User: The target is the carboxyltransferase domain-containing protein from Rhodobacterales, and the binder is a nanobody, numbered sequentially along its chain.
Target sequence: MQKNERYMTDNFPKMSFVGLDGILVQFSQEICENGNSAALAFRQEIEKKNHPYIIESSNSLTAAYFRIDIKIAAADSILNFFDDVLKEKNWYTSQLPSNRKLFTIPCVFGTDLAPQFEKVIKLAKLSRAQAISEFTRTKTRVMTIGFSPGQPYAGLLSEKWDVPRLAEVSKNVPKSALVCAIRQLIIFSNSTPTGWHHIGQTAFECFNSNRQQPILLNPGDEITFLEINPSELAQIKSNNSDGLGGVKISEIRT
Starting nanobody sequence: DVQLVESGGGLVQAGGSLGLSCAASGTNFIVAILGWYRQAPGKQREMVATSYPDGRTNYADSAKGRFTISRDNAKNTVYLQMNSLKPEDTAVYYCNYLDTDGGIFYPEYWGQGTQVTVSS

The two are predicted to dock like this:
């Protein structure tokens, strides 16, 4: 079945069951600012209500996910609760939540550490100085965490960064690499093959079991960069057991 | 542009075997989740088998032990070997490609399908 029969609507927001105990509320089919902000705000509002039925929640793209304690909630009761909250306001005009964090990540741009940077900035029609200025001043939103533990997908970047992936996949782009394609940034949790352009290198570990919170980034958080040189990166790496890679984490005030 | 072309469908007697293949162009299988799905008349499309980039596979209960998915990344081709076929396996079989290297868009592509008919 393409849709849950109880909530058969062709329009958004859509509410559906996922697995045995999950509820997904999706605000748009395509990635868009209003859909993303609605999903983030809706999750925050549900969390504020502190409903005893809800064990955990998360965001991804334009959706909010909730895991429900099915031992204490009948399915109809919890669906009515979500539906009632959805009707409280127009979520598509919501402001972004105030509990988000900005991660300022030390990054080497280009050099032999990130060999595809010069190609990408040529495609974007920027000088080296202009491109680095953009990455160090622009705050890019984490849209989802996926595939590898803690791995952020951040975007959307401005249209100048709508650069295609490489035709030939690079075999071994290293852990903590900053890669760019199709208006997005990823920081890799692990060494991985990819068609994305390796434009920067960090020492930030998206997942590290030595931390009290192994995964630090959440959807809605923002990423920006601090330019460093290769010897500074090597120095950071020499004392990086917690995998922070020299990151500065601050609160986003709205 | 990504194109997926299935082949190998046809008519086979119950208990027989059939091998499907799906060749792709315009894409890179190394980063792809590949799948075989089927749709019988009047029924919803269902997953049959999935192959992941890291070598993991997953099978519907109806296919376990009888069907085998495999891939050849060098040829951009995914296969479904179907053994011990039953009349209830009669369906149009679709190749599915999910691009894990597509960022937040996760581009998904489908072939046009190939008919498999199992006679009793």
């Amino acid at each position: 079945m393409q849709k849950n029969e109880r909530y058969m609507t062709d329009n958004f927001p859509k509410m559906s069951f996922v697995g045995l105990d999950g509820i997904l509320v999706q605000f748009s089919q395509e990635i868009c600012e209003n859909g993303n902000s609605a999903a983030l705000a809706f999750r925050q509002e549900i969390e504020k209500k502190n409903h005893p039925y809800i064990i955990e929640s998360s965001n991804s793209l334009t959706a909010a996910y909730f895991r429900i304690d099915i031992k204490i909630a009948a399915a109809d009761s919890i669906l009515n609760f979500f539906d009632d909250v959805l009707k409280e306001k127009n979520w598509y005009t919501s402001q972004l939540p105030s509990n988000r964090k900005l991660f300022t990540i030390p990054c080497v741009f280009g050099t032999d550490l990130a060999p595809q940077f010069e190609k990408v900035i040529k495609l974007a029609k920027l000088s080296r100085a202009q491109a680095i200025s953009e990455f160090t001043r622009t705050k890019t939103r984490v849209m989802t965490i996926g595939f590898s533990p803690g791995q952020p997908y951040a975007g959307l970047l401005s249209e100048k960064w709508d650069v295609p992936r490489l035709a030939e996949v690079s075999k071994n782009v290293p852990k903590s690499a900053l890669v760019c394609a199709i208006r997005q940034l990823i920081i890799f949790s692990n060494s991985t093959p990819t068609g994305w352009h390796h434009i920067g290198q960090t020492a930030f570990e998206c997942f590290n079991s030595n931390r009290q919170q192994p995964i630090l980034l959440n959807p809605g958080d923002e990423i920006t960069f601090l330019e460093i040189n290769p010897s500074e990166l090597a120095q950071i790496k020499s004392n990086n057991s917690d995998g922070l890679g020299g990151v500065k984490i601050s609160e986003i005030r709205t | 542009d990504v194109q997926l072309v299935e082949s190998g469908g046809g008519l086979v007697q119950a208990g027989g075997s059939l091998g499907l293949s799906c060749a792709a162009s315009g894409t890179n299988f190394i980063v792809a989740i590949l799948g075989w799905y089927r749709q019988a008349p009047g029924k919803q499309r269902e997953m049959v088998a999935t192959s992941y980039p890291d070598g993991r596979t997953n099978y519907a209960d109806s296919a376990k032990g009888r069907f085998t998915i495999s891939r050849d990344n060098a040829k951009n081709t995914v296969y479904l070997q179907m053994n011990s076929l039953k009349p209830e396996d009669t369906a149009v079989y679709y190749c599915n490609y999910l691009d894990t290297d597509g960022g937040i868009f996760y581009p998904e592509y489908w072939g046009q399908g190939t008919q498999v008919t199992v006679s009793s």
Both the structures and the affinity calls here come from computation; nothing has been measured. First mutant: G103H/Y106V, both in CDR3. What do the original residues do, and what happens?

Model: In the starting design, G103 makes only marginal contact with the target's Y153, I182, Q184 and W196, while Y106 lays its ring against the target's F147. The double mutant is expected to reduce affinity, so the starting design remains the running best. The model can't place the mutant reliably, which leaves no new contacts to read. Valine is smaller than tyrosine and has no aromatic ring, so a poorer match to F147 is one plausible cause, but the share of G103H is unknown.

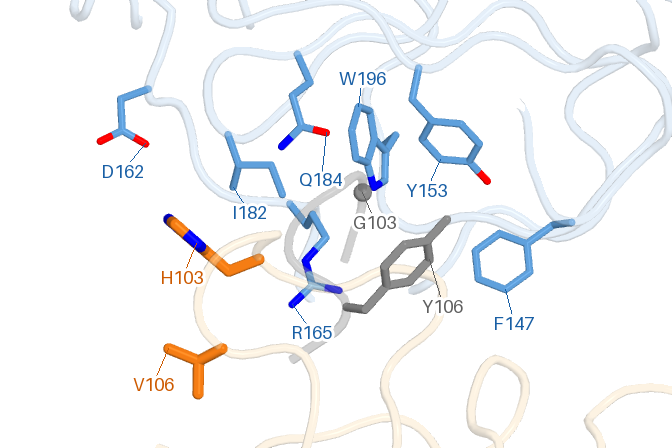
G103H/Y106V laid onto the starting design's pose, with the old side chains in gray, the new ones in orange and the target's residues, including F147, Y153 and W196, in blue. These views use one predicted model apiece and draw its polar contacts as dashes; the text follows the consensus of the predictions, so the two can differ.

User: Next, a smaller change in the same loop: G102A.

Model: G102 lightly touches the target's R165, I182, Q184 and W196. Swapping it for alanine is predicted to leave affinity about where it was, and the mutation is not carried forward. A102 keeps only the light contacts with R165 and I182. The nanobody also settles a little differently: I30 and V31 now rest against the target's V169 and P53 against its P193, while N28 loses V169. Alanine adds just one methyl group, which probably explains why so little changes.

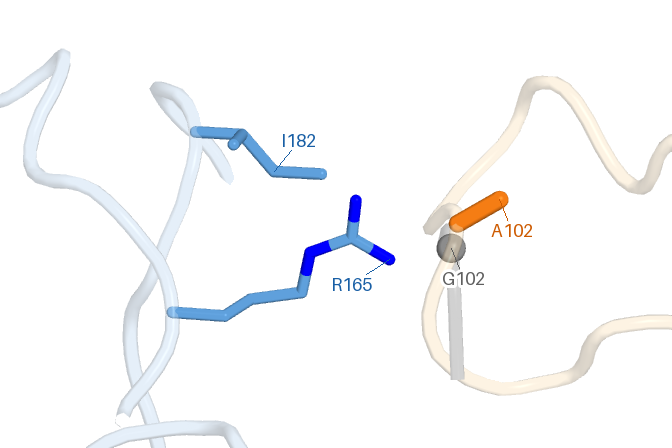
G102A, shown with the target's R165 and I182.

User: What if G102A is joined by T100I?

Model: T100, also in CDR3, sits against the target's F147 in the starting design. The pair is expected to enhance affinity, and T100I/G102A becomes the running best. I100 stays against F147, V31 reaches V169, P53 reaches P193, and the side chain of R56 hydrogen-bonds to the backbone of F147. N28 again gives up most of its contact with V169. Since G102A alone is neutral, the gain points to T100I, at least alongside A102. Isoleucine is more hydrophobic than threonine, which likely suits the aromatic F147.

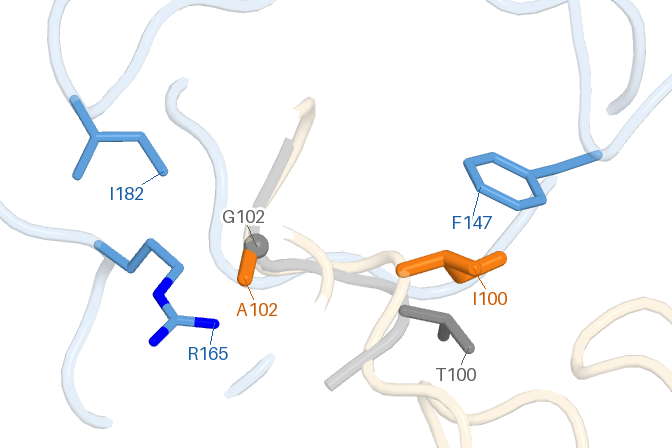
T100I/G102A, shown with the target's F147, R165 and I182.

User: From there, N28I/L98K changes one residue in CDR1 and one in CDR3.

Model: In the running best, N28 only brushes the target's V169, whereas L98 is firmly against F147. Together the two mutations are expected to hurt badly, and neither is kept. No trustworthy placement comes out of the model, so the new contacts are unknown. A charged lysine is probably a poor replacement for leucine beside F147, but this mutant can't divide the blame.

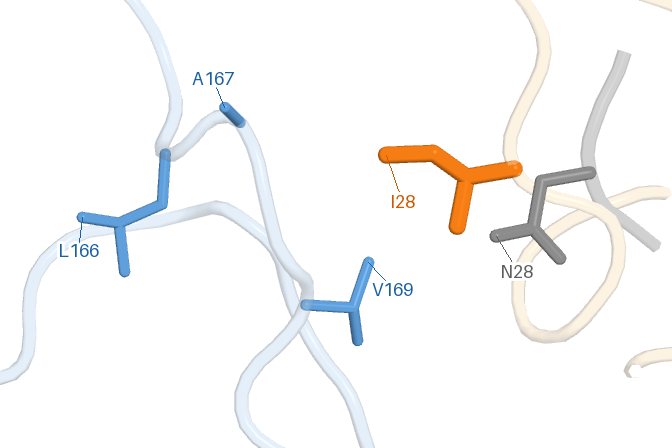
A view of N28I from the N28I/L98K mutant, shown with the target's L166, A167 and V169.

User: Then take L98K by itself.

Model: The residue being replaced is the same leucine, resting on the target's F147. Alone, L98K is still predicted to reduce affinity, though by less than the pair, and the running best stands. Again the model offers no dependable placement. The likely reason is the one suspected before: a positive charge replaces a hydrophobic side chain next to an aromatic one.

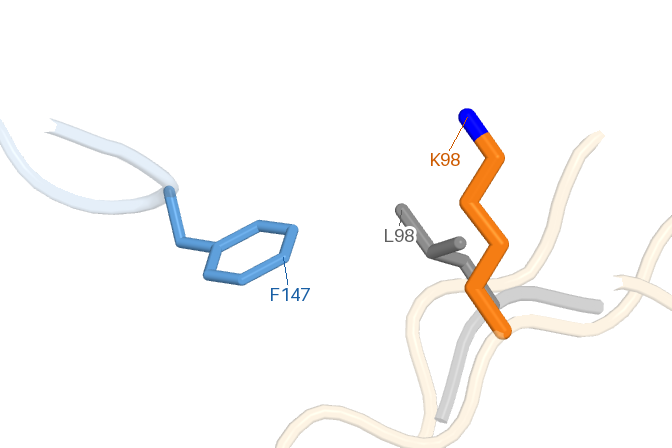
L98K, shown with the target's F147.

User: How about V31I/Y52A, in CDR1 and CDR2?

Model: V31 fits against the target's V169, P193 and T194, and Y52 grazes F147. This mutant is expected to reduce affinity sharply, so both original residues stay. The predicted complex is too uncertain to show what I31 or A52 would touch. Y52A removes a large aromatic side chain, which may matter, but V31I could be just as responsible; nothing here separates them.

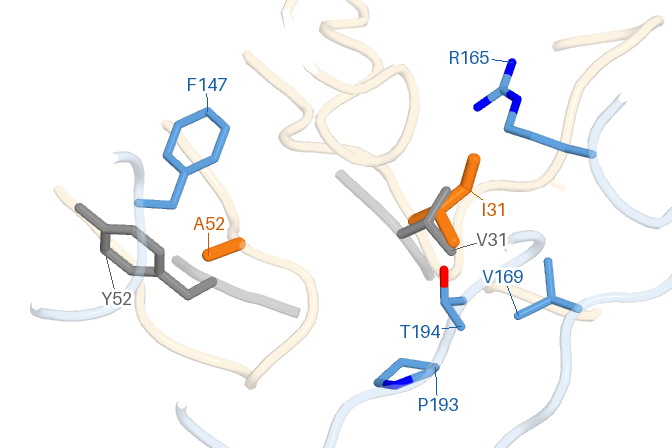
V31I/Y52A, shown with the target's F147, R165, V169, P193 and T194.

User: And N28I without L98K?

Model: N28 has only that slight contact with the target's V169, so there seems little to lose. Even so, N28I alone is expected to cost a great deal of affinity, and N28 is retained. The model can't settle on a placement. On paper isoleucine should be at home near a valine, so the contacts don't explain this result.

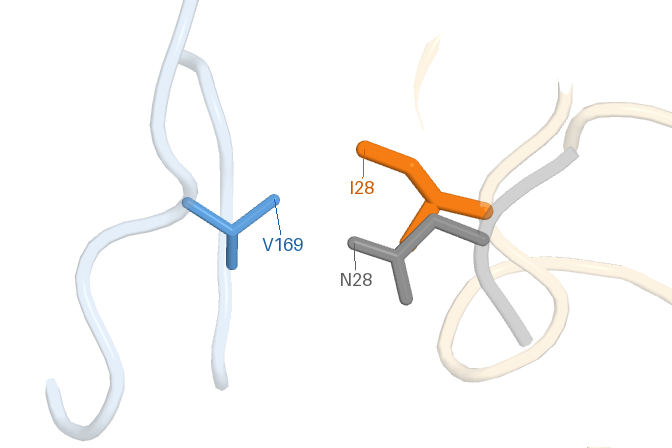
N28I, shown with the target's V169.

User: Does pairing N28I with D99E change the picture?

Model: D99, in CDR3, forms a salt bridge with the target's R165, and glutamate would keep the negative charge on a longer side chain. The pair is predicted to bind far more weakly than the running best, which is unchanged. With no reliable placement, it is unclear whether E99 still meets R165. N28I is already very costly alone in this background, so the mutant says little about D99E.

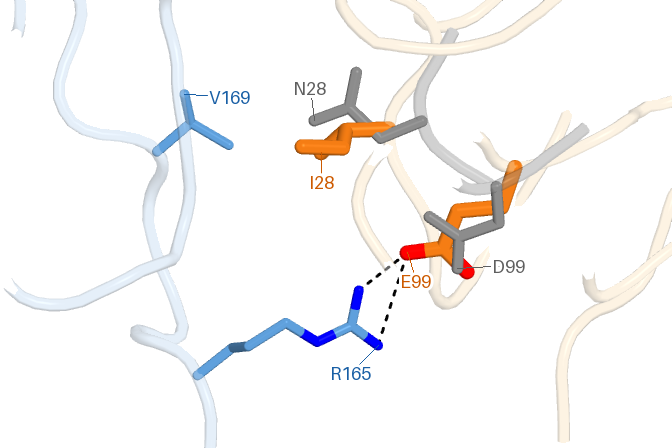
N28I/D99E, shown with the target's R165 and V169.

User: P107E sits near the end of CDR3. What does P107 touch?

Model: Nothing on the target that lasts. Yet P107E is expected to enhance affinity by a large margin. It joins T100I and G102A, and all three now make up the running best. E107 doesn't gain a lasting contact of its own. Elsewhere, F105 picks up the target's L156, while D101 loses its packing against T194 but keeps a hydrogen bond there. Those modest shifts don't account for so large a gain, and its cause remains open.

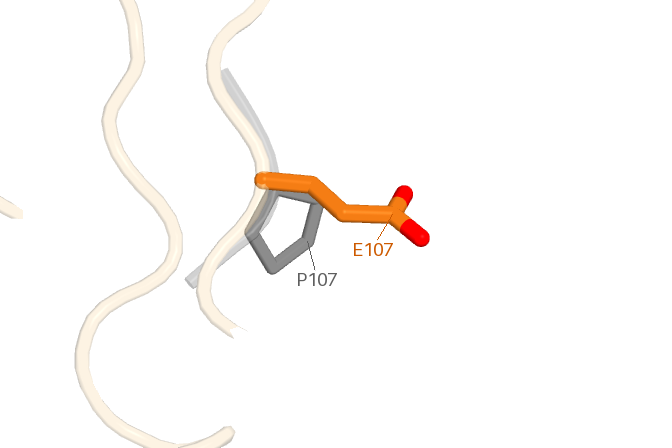
P107E, with no target residue close enough to be drawn.

User: On that new background, try D99W/Y106V.

Model: D99 now makes only slight contact with the target's R165, and Y106 still lies against F147. The double mutation is expected to hurt badly, and it is dropped. W99 does find V169 and T194, and D101 forms a salt bridge with R165, but V106 holds on to nothing. The nanobody also shifts, so V31 loses T194, I33 loses F147 and P53 loses P193. Valine's smaller, non-aromatic side chain may be part of the problem; the effect of D99W can't be isolated.

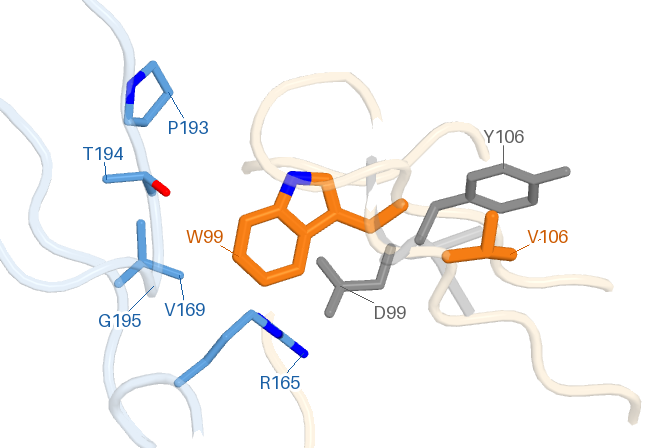
D99W/Y106V, with the old binder laid onto the new pose, shown with the target's R165, V169, P193, T194 and G195.

User: N28I comes back, this time with T57I in CDR2.

Model: N28 still just skims the target's V169, and T57 has no lasting contact with the target. This time affinity is predicted to stay about level, and the running best is kept. I28 touches V169 as lightly as asparagine did, and I57 reaches nothing. That contrasts with the heavy cost of N28I before P107E was present. Either the background or T57I could make the difference, and the contacts don't say which.

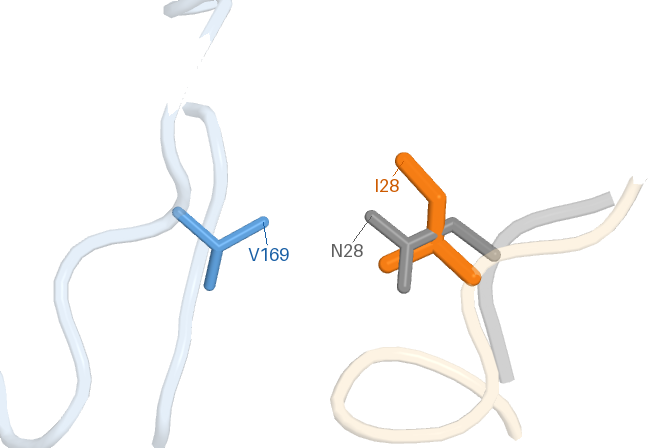
A view of N28I from the N28I/T57I mutant, shown with the target's V169.

User: Is L98K also easier to accept now that E107 is there?

Model: L98 still rests against the target's F147 in this background. L98K is expected to reduce affinity severely, more so than it did before, and L98 stays. K98 has no lasting contact with the target, and F105 loses L156 as well. Both results fit the same inference: this spot beside F147 favors a hydrophobic side chain over a charged one.

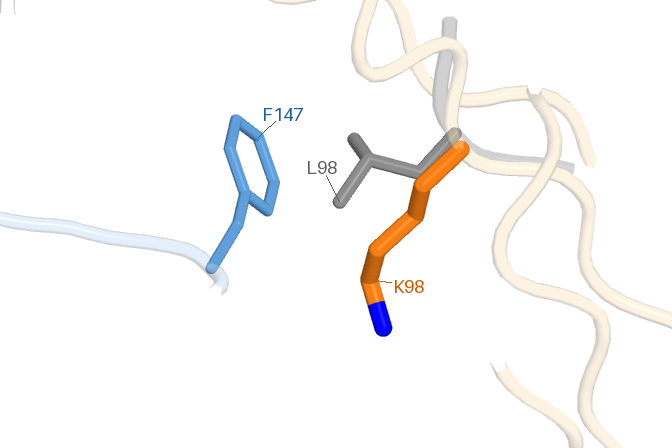
L98K in the background containing E107, shown with the target's F147.

User: What about V31S/Y106K?

Model: V31 covers the target's V169, P193 and T194, and Y106 covers F147. A large loss of affinity is predicted for the pair, so neither mutation goes forward. The model gives no placement worth reading. Both changes put a more polar side chain where a largely hydrophobic one had been, which probably weakens the fit, though their separate costs are unknown.

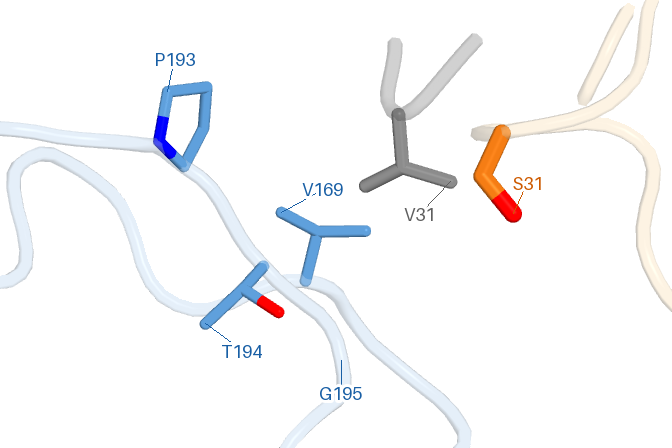
A view of V31S from the V31S/Y106K mutant, shown with the target's V169, P193, T194 and G195.

User: D54E, in CDR2, looks gentler.

Model: D54 sits against the target's T192. Affinity is expected to be essentially unchanged by D54E, and the running best keeps its aspartate. E54 maintains the contact with T192. Glutamate has the same charge and is only slightly longer, so it is a plausible stand-in here.

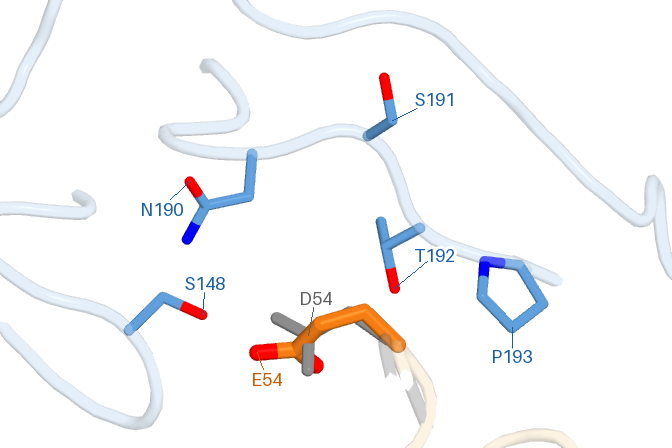
D54E, shown with the target's S148, N190, S191, T192 and P193.

User: Would the same swap work at D99?

Model: In the running best, D99 has just a light contact with the target's R165. D99E is nevertheless expected to reduce affinity greatly, and it is rejected. The surprise is that E99 does form a salt bridge with R165. The visible contacts therefore don't explain the loss, and gaining a salt bridge is no guarantee of a better prediction.

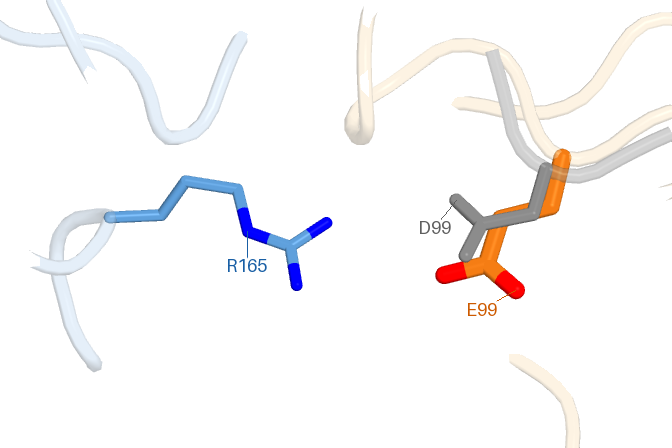
D99E, shown with the target's R165.

User: Could P53Y, in CDR2, make up for D99E?

Model: P53 rests on the target's P193, and D99 is as before. P53Y/D99E is still predicted to bind much more weakly than the running best, which holds. Y53 lands on F147, E99 and D101 both form salt bridges with R165, and A102 gains Y153 through its backbone and F188 through packing. But the nanobody moves: V31 loses T194, I33 loses F147 and D54 loses T192. D99E alone is already very costly, so P53Y doesn't rescue it, and its own effect is unknown.

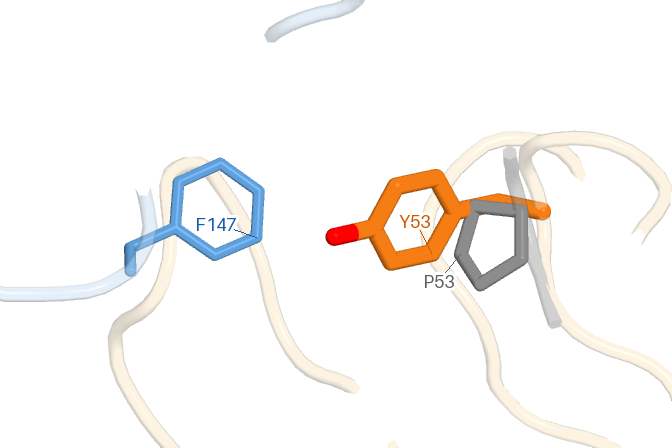
A view of P53Y from the P53Y/D99E mutant, with the old binder laid onto the new pose, shown with the target's F147.

User: Now F105L/Y106R, side by side in CDR3.

Model: F105 lies against the target's I31 and L156, and Y106 against F147. The pair is expected to hurt affinity badly, and the running best is unchanged. L105 barely reaches I31 and loses L156, while R106 manages to stay on F147. D101 regains its packing on T194, but V31 loses T194, I33 loses F147 and P53 loses P193. Leucine's smaller, non-aromatic side chain probably fills the space less well, though R106 may contribute too.

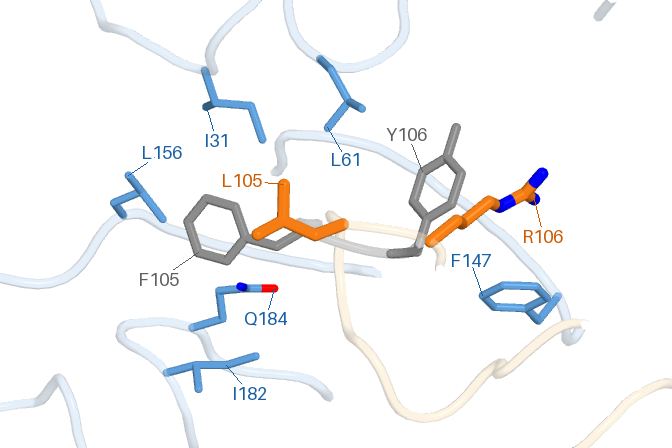
F105L/Y106R, shown with the target's I31, L61, F147, L156, I182 and Q184.

User: So which design comes out on top overall?

Model: The one carrying T100I, G102A and P107E. Its predicted affinity is far better than the starting design's, and confidence in its modelled interface is moderate.
Final nanobody sequence: DVQLVESGGGLVQAGGSLGLSCAASGTNFIVAILGWYRQAPGKQREMVATSYPDGRTNYADSAKGRFTISRDNAKNTVYLQMNSLKPEDTAVYYCNYLDIDAGIFYEEYWGQGTQVTVSS

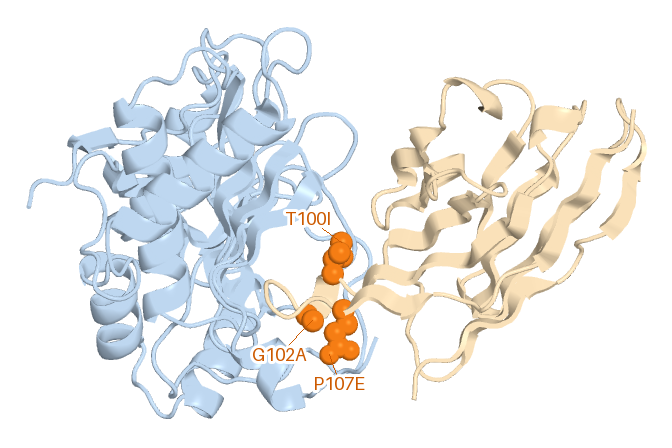
The whole final complex, with the target in pale blue, the nanobody in pale orange, and the side chains at T100I, G102A and P107E as orange spheres.

User: What does this target want from a binder?

Model: Above all, the predictions favor a hydrophobic cover for the target's F147. I33, L98, I100 and Y106 supply it. Keep position 98 hydrophobic, since lysine is predicted to hurt in both backgrounds. Isoleucine looks better than threonine at 100. Keep tyrosine at 106: valine, lysine and arginine all appear in losing mutants, though always beside another mutation.

I30, V31 and P53 cover the target's V169 and P193, with V31 also reaching T194. Small hydrophobic side chains suit this patch. Isoleucine and serine at 31 both appear in poor mutants, but neither was tried alone.

Deeper in CDR3, I104 meets the target's I31, L61, Y153 and Q184, while F105 meets I31 and L156. Both look worth keeping hydrophobic, and F105 aromatic, although F105L was tried only with Y106R and I104 was never changed.

The polar contacts call for more precision. D101 hydrogen-bonds to the target's R165, T194, G195 and W196, and R56 to F147 and S148; neither was varied, so keeping them is the cautious choice. At 54, either acid seems acceptable. At 99, keep aspartate: glutamate alone is predicted to be very costly despite its salt bridge.

Two cautions remain. N28I is harmful in one background and neutral with T57I in another, so asparagine is the safer choice. And P107E brings a large predicted gain without touching the target, so a position shouldn't be dismissed just because it makes no contact.